The target is an ImmA/IrrE family metallo-endopeptidase from Paenibacillus. The site is a patch of beta strands and neighboring loops, rich in aromatic side chains, and the binder is a helical minibinder of 81 residues. Nobody has measured binding here, so every structure and outcome below is a computed prediction.

Target sequence: MQEVDELVKDLVKNHGTNDPFMIADQKNIQIIYEPLGTVFGYFHTYKRIPFIHLNNLLDDYLLRYVCAHELGHAIKHRHVNTPFLKRSTLFSVDKIEREAHEFAVHLLTNGFSPEIGESLSSFLCRHGVPKEMSRYY

Starting binder: QNIDADEYVDDPDPKVRRVARAMRRFEQADARDAANGGEVSPEAVRAFVDLSVAYIQAFDNPNLPPKLKAFVRKDLGLPPQ

In silico complex, binder last:
Amino acid sequence: MQEVDELVKDLVKNHGTNDPFMIADQKNIQIIYEPLGTVFGYFHTYKRIPFIHLNNLLDDYLLRYVCAHELGHAIKHRHVNTPFLKRSTLFSVDKIEREAHEFAVHLLTNGFSPEIGESLSSFLCRHGVPKEMSRYY
Amino acid sequence: QNIDADEYVDDPDPKVRRVARAMRRFEQADARDAANGGEVSPEAVRAFVDLSVAYIQAFDNPNLPPKLKAFVRKDLGLPPQ
């Protein structure tokens, strides 16, 4: 938790944004959009070139979250094979998946706080965090 | 264990053919880069991306021959089923 907060703070400072698409672009991470069936997204590398695959069948709200999740892999897990992100495995106990979800939640909410009287769920949802992922906050 | 893509390029299932043809194109492009000093060509990058898409679309295809399916899943870093 503290480690991911520091990482995200530095990342947002260096890139001037918390937008995962803009950060990926500034880091020269290739974003590939294609229909992927049940797979939401996937990160991998080829000869040190990083790629994020996004399922173009997803709505923009979920695409943004998935991009943030895969960006977490690009930053924290670049040199390992990472699992597919898909609905059936969203609550993986795998450490690298938990870390990527924690990264995504903290990135998307960086620089913001709940308003007085606002539920955590409402705060997270308006920042593009699916309610299922509130446990990673 | 080892996979010869040429065994599958004429498979009756178009998703199997797509994987096999993408594998062959990538192997050829990657080998050409190695023969030319090892620098990564745009052609090899494009072939790798196409192969990755074919893998992602096929790894749960029930018609994927078992040996090919195991290879695709291993190449994606997926655990054994």

At the start, the binder's second helix supplies most of the interface. Its Val45, Phe48 and Val49 gather around target Phe51, its Ser52 hydrogen-bonds to target His44, and its Ile56 sits among target Leu36, Val39, Tyr42 and Phe84. From the first helix, Phe26 and Asp30 meet target Tyr46. All edits are to the binder, and each mutant is compared with the best design so far, which I call the reference.

After Asp60Tyr, the predicted interface is much less stable. Asp60 lies in the loop after helix 2 with no lasting target contact, and the mutant has no reliable placement on the target. Replacing a small acid with a large ring changes both charge and bulk, but the contacts don't explain the loss.

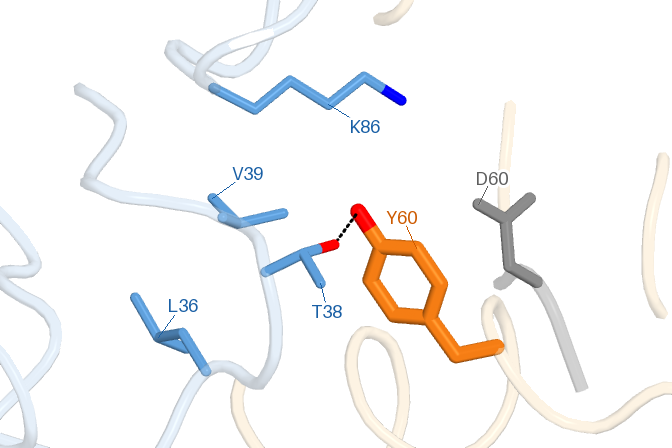
Asp60Tyr near target Leu36, Thr38, Val39 and Lys86, with the old side chain in gray, the new one in orange and target residues in blue. Here and below, any dashes link polar atoms that lie close in one sampled model; the text counts only contacts that most of the models share.

Phe59Leu is predicted to underperform the reference. Phe59, at the end of helix 2, rests against target Val39, and with leucine the binding mode becomes uncertain. Both residues are hydrophobic, so the ring's size or flat shape probably matters.

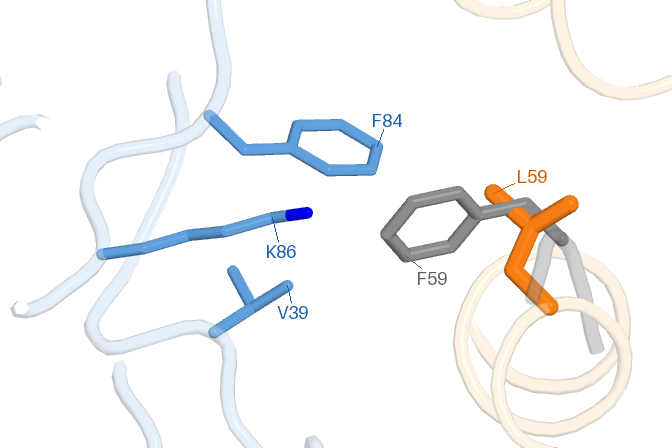
Phe59Leu beside target Val39, Phe84 and Lys86.

As a variant of the reference, Asp30Glu is a stronger predicted binder, and it becomes the new reference. Aspartate makes a hydrogen bond to target Tyr46 and a salt bridge to Lys47, while glutamate keeps only the hydrogen bond. Its extra methylene may let the carboxylate meet the tyrosine at a better distance or angle.

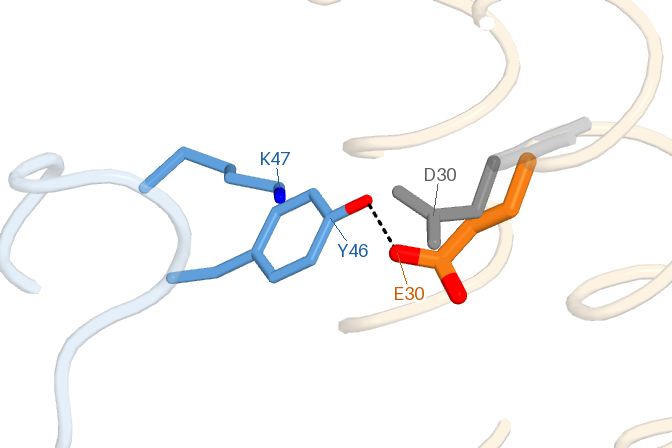
Asp30Glu with target Tyr46 and Lys47.

The short version for Phe48Leu: expect far worse binding. Phe48 spreads across target His44, Thr45, Tyr46 and Phe51, whereas the leucine mutant finds no convincing fit. A smaller aliphatic side chain presumably cannot cover this aromatic patch as a ring does.

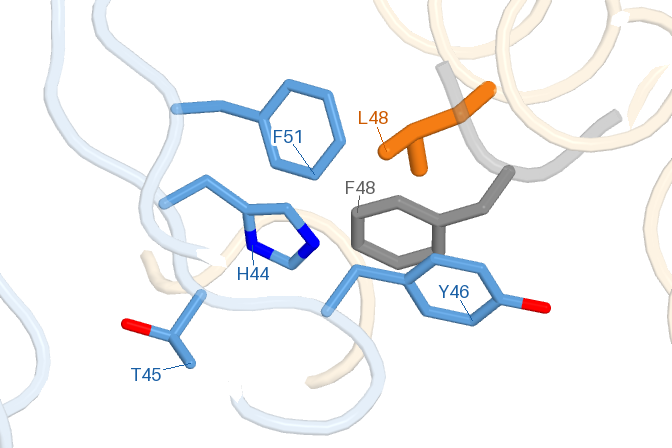
Phe48Leu against target His44, Thr45, Tyr46 and Phe51.

Val45Leu, Ile56Ala and Pro79Asp, applied together, yield predicted binding about equal to the reference, so they are not kept. On helix 2, Leu45 adds target Ile49 to valine's partners Tyr46 and Phe51, while Ala56 keeps target Tyr42 and Phe84 but gives up Leu36 and Val39. In the binder's tail, Asp79 grazes target Asn81, where proline had no regular partner. Binder Ser52 gains hydrogen bonds to target Tyr42 and His44, but binder Phe48 and Leu76 lose some packing, so the effects may cancel.

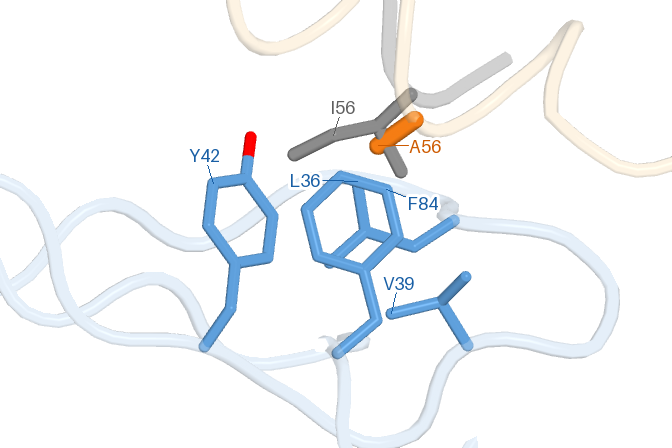
Ile56Ala among target Leu36, Val39, Tyr42 and Phe84.

With Glu30Gln, Ala44Leu and Leu76Phe, the modelled interface is far less stable. The set neutralizes the acid that bonds to target Tyr46, enlarges a helix 2 alanine that skims the same ring, and puts more bulk where helix 3 meets target Tyr42 and Phe84. No dependable complex emerges, and the blame cannot be assigned to one edit.

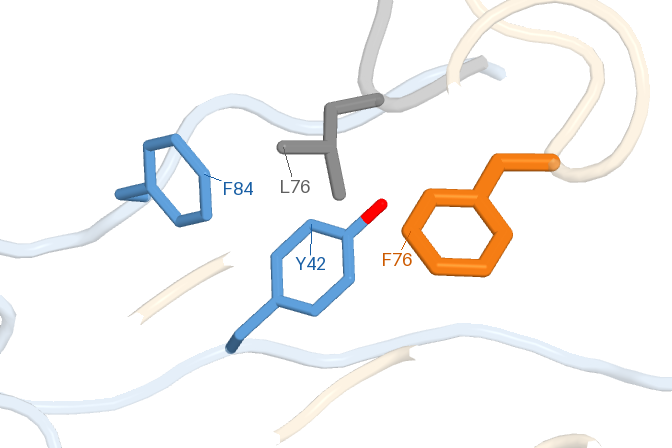
Leu76Phe near target Tyr42 and Phe84, with the mutant laid onto the earlier design's pose.

Val45Leu and Ile56Ala as a pair outperform the reference in the prediction, and both are carried forward. Leu45 now touches target Tyr46 and Ile49 rather than Tyr46 and Phe51, and Ala56 again keeps only target Tyr42 and Phe84. Binder Ser52 gains hydrogen bonds to target Tyr42 and binder Tyr55 reaches target Phe84, although binder Phe48, Phe59 and Leu76 shed some packing. The smaller residue at 56 may let the helix settle differently, but neither edit is tested alone. Comparison with the earlier triple suggests that Pro79Asp offsets the pair's benefit.

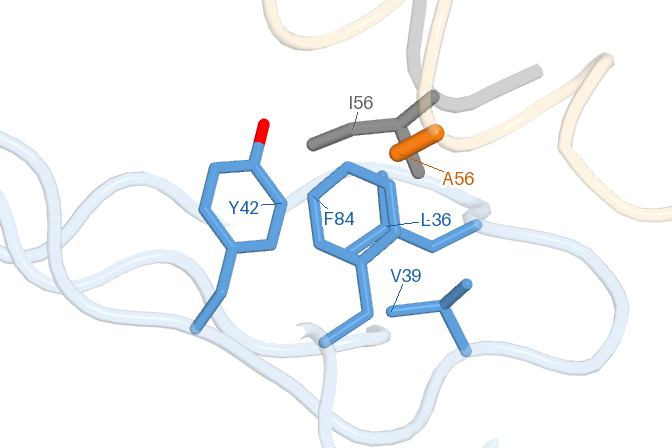
Ile56Ala with target Leu36, Val39, Tyr42 and Phe84 around it.

The variant carrying Val53Ile, Pro66Ala and Leu76Tyr is computed to be a stronger binder and takes over as the reference. On helix 2, Ile53 keeps valine's contact with target Glu34, adds His53 and hydrogen-bonds through its backbone to Tyr42. On helix 3, position 66 stays clear of the target, and position 76 loses a backbone hydrogen bond to target Asn81. Binder Pro79 also settles onto target Tyr42 and Pro83, and binder Phe48 regains target His44. Better filling by isoleucine is a tempting explanation, though the three edits are not separated.

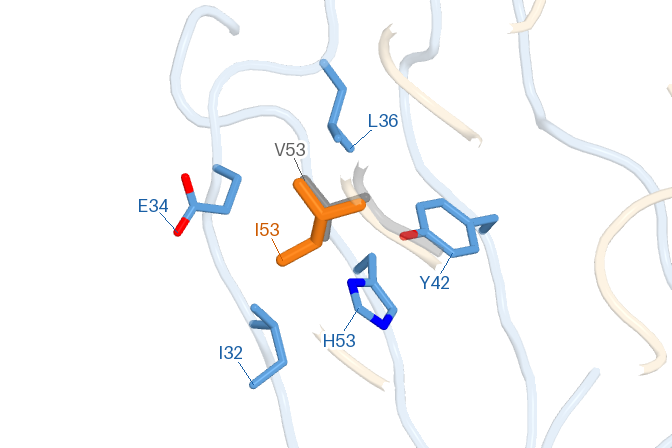
Val53Ile near target Ile32, Glu34, Leu36, Tyr42 and His53.

For Val49Ala, Tyr55Arg and Asp60Asn, the short answer is much worse predicted binding. In the reference, Val49 covers target Ile32 and Phe51, Tyr55 leans on target Phe84, and Asp60 now has a hydrogen bond to target Thr38 and a salt bridge to Lys86. The mutant cannot be placed with confidence. Lost hydrophobic surface, a new positive charge and the missing acid could each contribute.

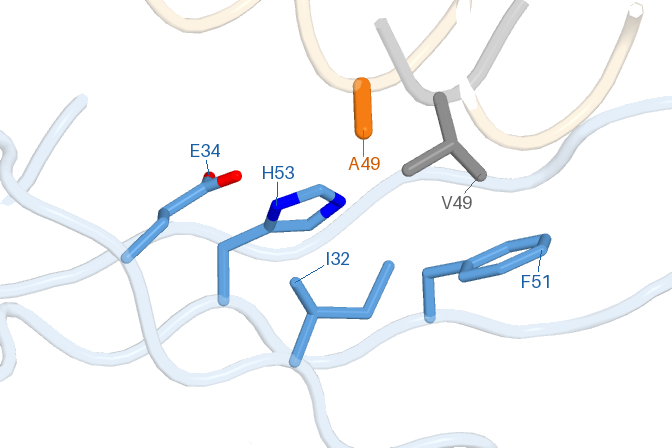
Val49Ala facing target Ile32, Glu34, Phe51 and His53.

Glu30Val, applied to this binder, yields a far looser complex in the prediction. Glutamate's hydrogen bond to target Tyr46 disappears, and valine only brushes the ring. A short, nonpolar side chain seems to lack both the reach and the acceptor this spot needs.

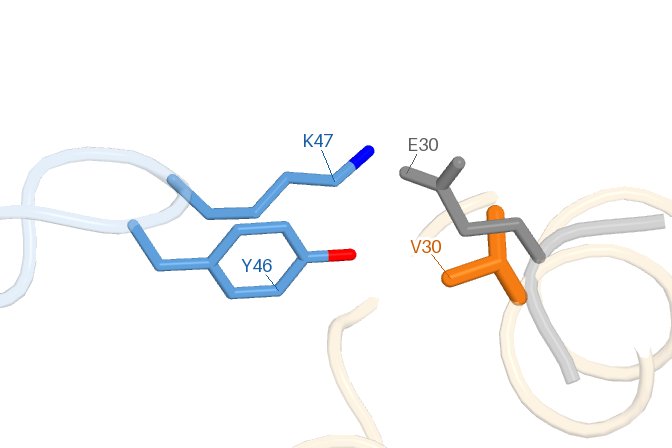
Glu30Val beside target Tyr46 and Lys47.

The interface after Ile53Leu, Phe59Met and Gly77Phe is predicted to be much less stable, with no well-defined docking. Leucine moves the branch point of a side chain fitted against target Glu34 and His53, and methionine removes a ring from target Phe84. Phenylalanine replaces a flexible loop glycine that just reaches target Asn81. Any of these could spoil the fit.

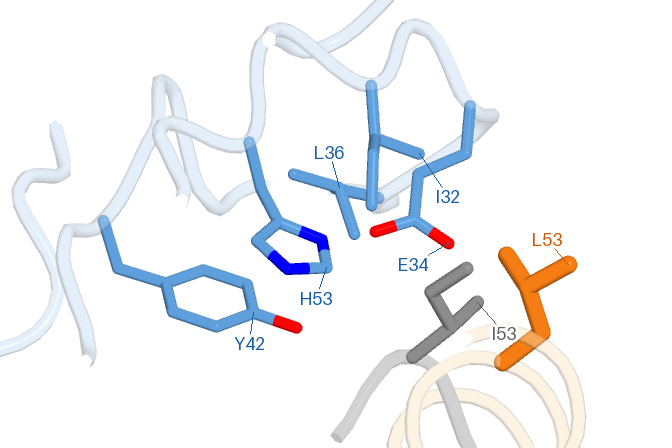
Ile53Leu among target Ile32, Glu34, Leu36, Tyr42 and His53.

Set against the reference, Ser52Trp is computed to underperform by a wide margin. Serine, in the middle of helix 2, hydrogen-bonds to target Tyr42, His44 and His53. Tryptophan keeps the backbone bond to target Tyr42 and touches Tyr42, His44, Asn81 and Phe84, but the side-chain hydrogen bonds vanish. Binder Leu78, Pro79 and Pro80 lose contacts too, which suggests that the big ring crowds out the tail.

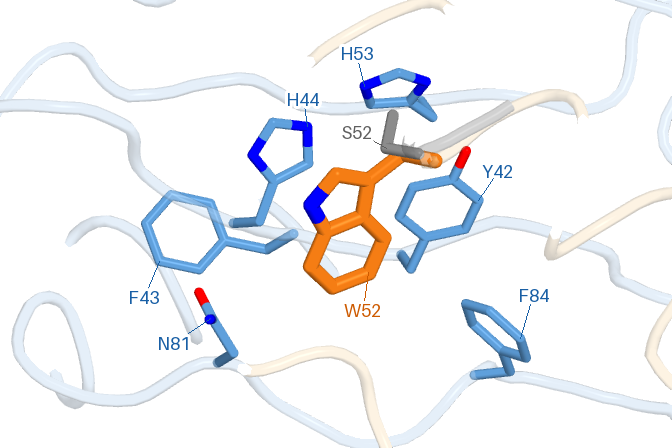
Ser52Trp surrounded by target Tyr42, Phe43, His44, His53, Asn81 and Phe84.

The mutant with Ala56Ile, Phe59Val and Asp60Arg is a far weaker predicted binder and has no trustworthy bound position. It restores bulk against target Tyr42 and Phe84, removes the ring at 59 that also meets Phe84, and reverses the charge paired with target Lys86. Repulsion from that lysine is plausible, but so is poorer packing.

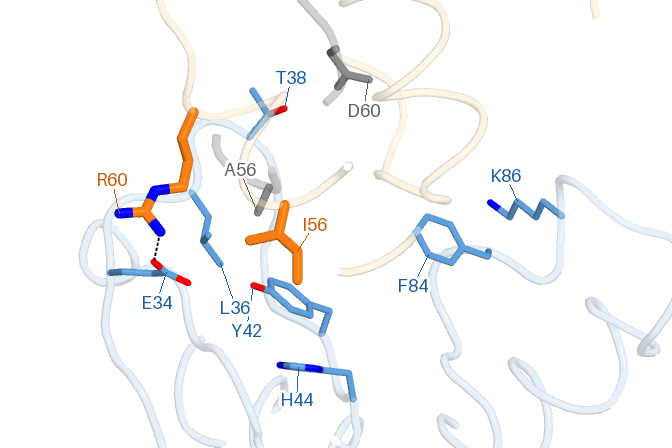
Ala56Ile and Asp60Arg with nearby target residues including Thr38, Tyr42, Phe84 and Lys86.

In brief, Lys15Glu with Pro79Asp is expected to bind worse. Position 15, on helix 1, has no steady partner on the target before or after. Pro79 nestles against target Tyr42, Pro83 and Phe84, whereas aspartate only skims Asn81, Thr82 and Pro83. Binder Gln81 also loses its backbone hydrogen bond with target Phe84. A loosened tail is the likelier cause, despite a new contact between binder Phe59 and target Lys86.

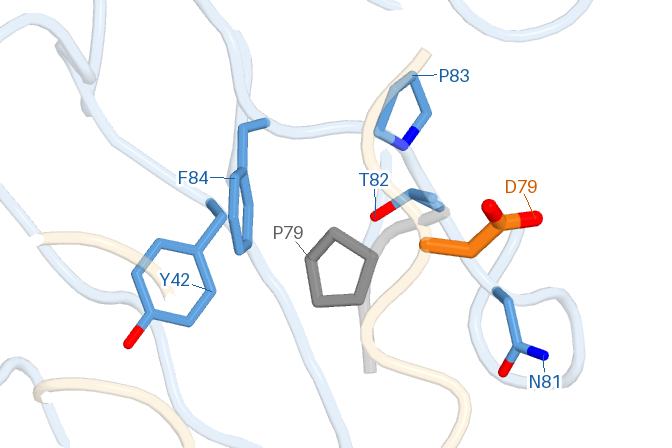
Pro79Asp alongside target Tyr42, Asn81, Thr82, Pro83 and Phe84.

Applying Phe48Trp and Ile53Leu yields a much looser predicted binder, with no clear binding mode. Phe48 lies against target His44 and Tyr46, where an indole may be too large, and leucine may not reproduce isoleucine's fit against target Glu34 and His53. Both mutants containing Ile53Leu fare badly, but neither isolates it.

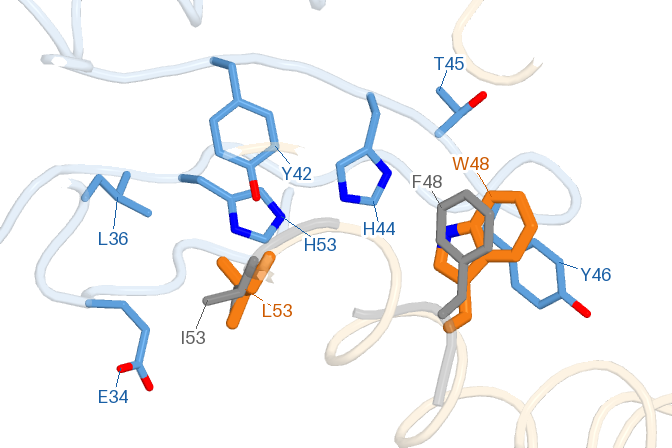
Ile53Leu and Phe48Trp, laid onto the earlier design's pose, near target Glu34, Tyr42, His44, Tyr46 and His53.

After Glu30Thr, the computed interface is far less stable. Glutamate hydrogen-bonds to target Tyr46, while the threonine mutant has no settled position on the target. Threonine can form hydrogen bonds, so polarity alone appears insufficient. Like valine it is short, beta-branched and uncharged, which may suit neither the helix nor the approach to the tyrosine.

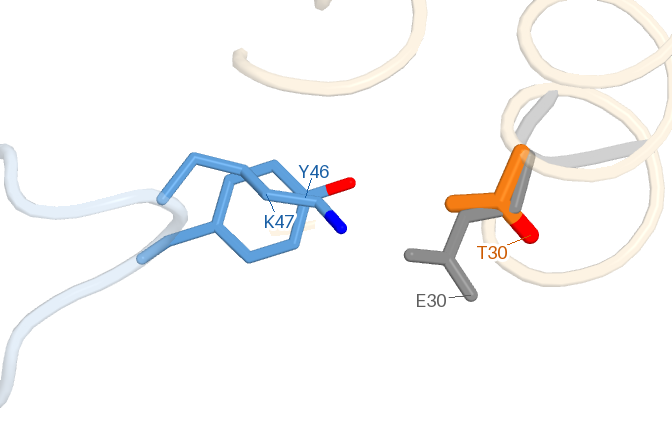
Glu30Thr by target Tyr46 and Lys47, with the mutant superimposed on the earlier design's pose.

The set Lys15Glu, Pro79Asp and Pro80Ala is predicted to outperform the reference, and all three are kept. Glu15 remains off the interface. Where Pro80 simply touches target Asn81, Ala80 also contacts Thr82 and pairs with it backbone to backbone. Asp79 gives up proline's packing on target Tyr42 and Pro83, but stays against Phe84, hydrogen-bonds to its backbone and forms a salt bridge with Lys86. Binder Gln81 again loses its backbone bond.

Only Pro80Ala separates this mutant from the losing Lys15Glu and Pro79Asp pair, so it makes the difference in this background. Alanine has the backbone NH that proline lacks and more freedom to turn, which probably lets the tail align with the target loop and present the aspartate.

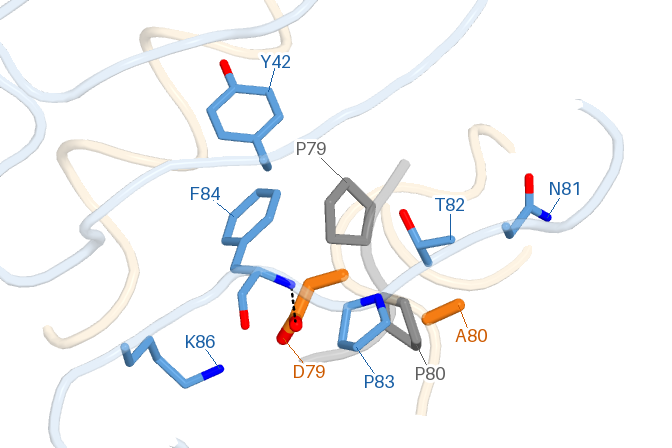
Pro79Asp and Pro80Ala with target Tyr42, Asn81, Thr82, Pro83, Phe84 and Lys86.

As a variant of that reference, Ala56Met with Phe59Ala and Asp79Pro is a much weaker binder in the prediction and lacks a credible docked arrangement. Methionine adds length where alanine meets target Tyr42 and Phe84. Alanine removes the ring that touches target Val39, Phe84 and Lys86, and proline cannot make aspartate's polar bonds. Their separate costs are unknown.

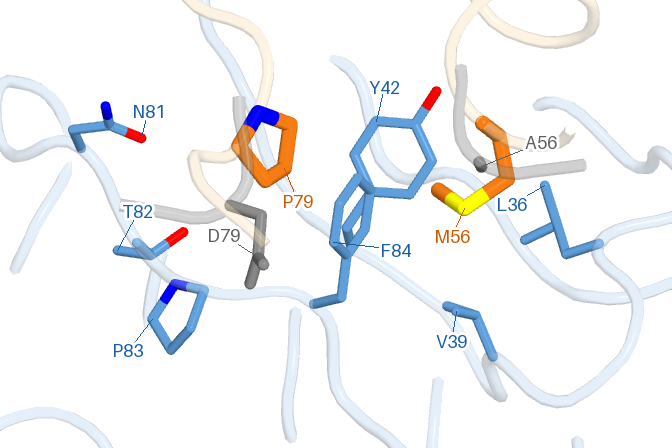
Ala56Met and Asp79Pro near target Leu36, Val39, Tyr42, Asn81, Thr82, Pro83 and Phe84.

The best design overall carries Lys15Glu, Asp30Glu, Val45Leu, Val53Ile, Ile56Ala, Pro66Ala, Leu76Tyr, Pro79Asp and Pro80Ala. It is predicted to bind far better than the starting design, with a confidently modelled interface.

Final binder: QNIDADEYVDDPDPEVRRVARAMRRFEQAEARDAANGGEVSPEALRAFVDLSIAYAQAFDNPNLPAKLKAFVRKDYGLDAQ

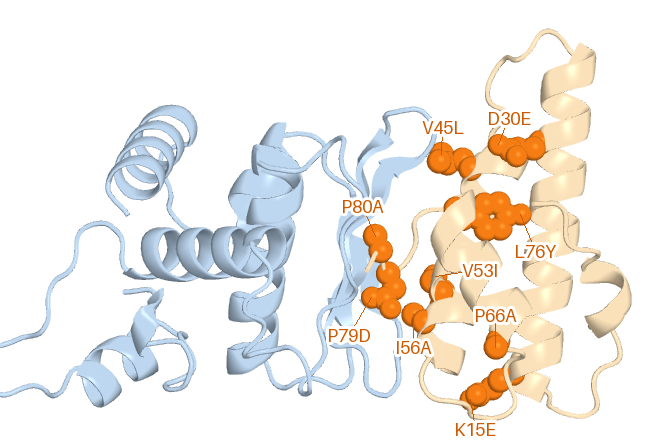
The whole final complex, with the target in pale blue, the binder in pale orange and side chains that differ from the start as orange spheres.

For this target, the predictions favor a helix whose side chains are closely sized to the strand surface. Single edits support phenylalanine at binder position 48 against target His44 and Tyr46, another at 59 near target Val39 and Phe84, and a small hydrogen-bonding serine at 52 beside target Tyr42. They also support glutamate at 30, reaching from the neighboring helix to target Tyr46. Grouped edits point less firmly to aliphatic residues at 45, 49 and 53, alanine at 56 and aspartate at 60. In the tail, aspartate at 79 is favored only alongside alanine at 80, where the two engage the target loop from Asn81 to Lys86.

The predictions argue against short beta-branched residues at 30, leucine in place of either phenylalanine, a bulky ring at 52, tyrosine at 60, and aspartate at 79 while proline still follows it.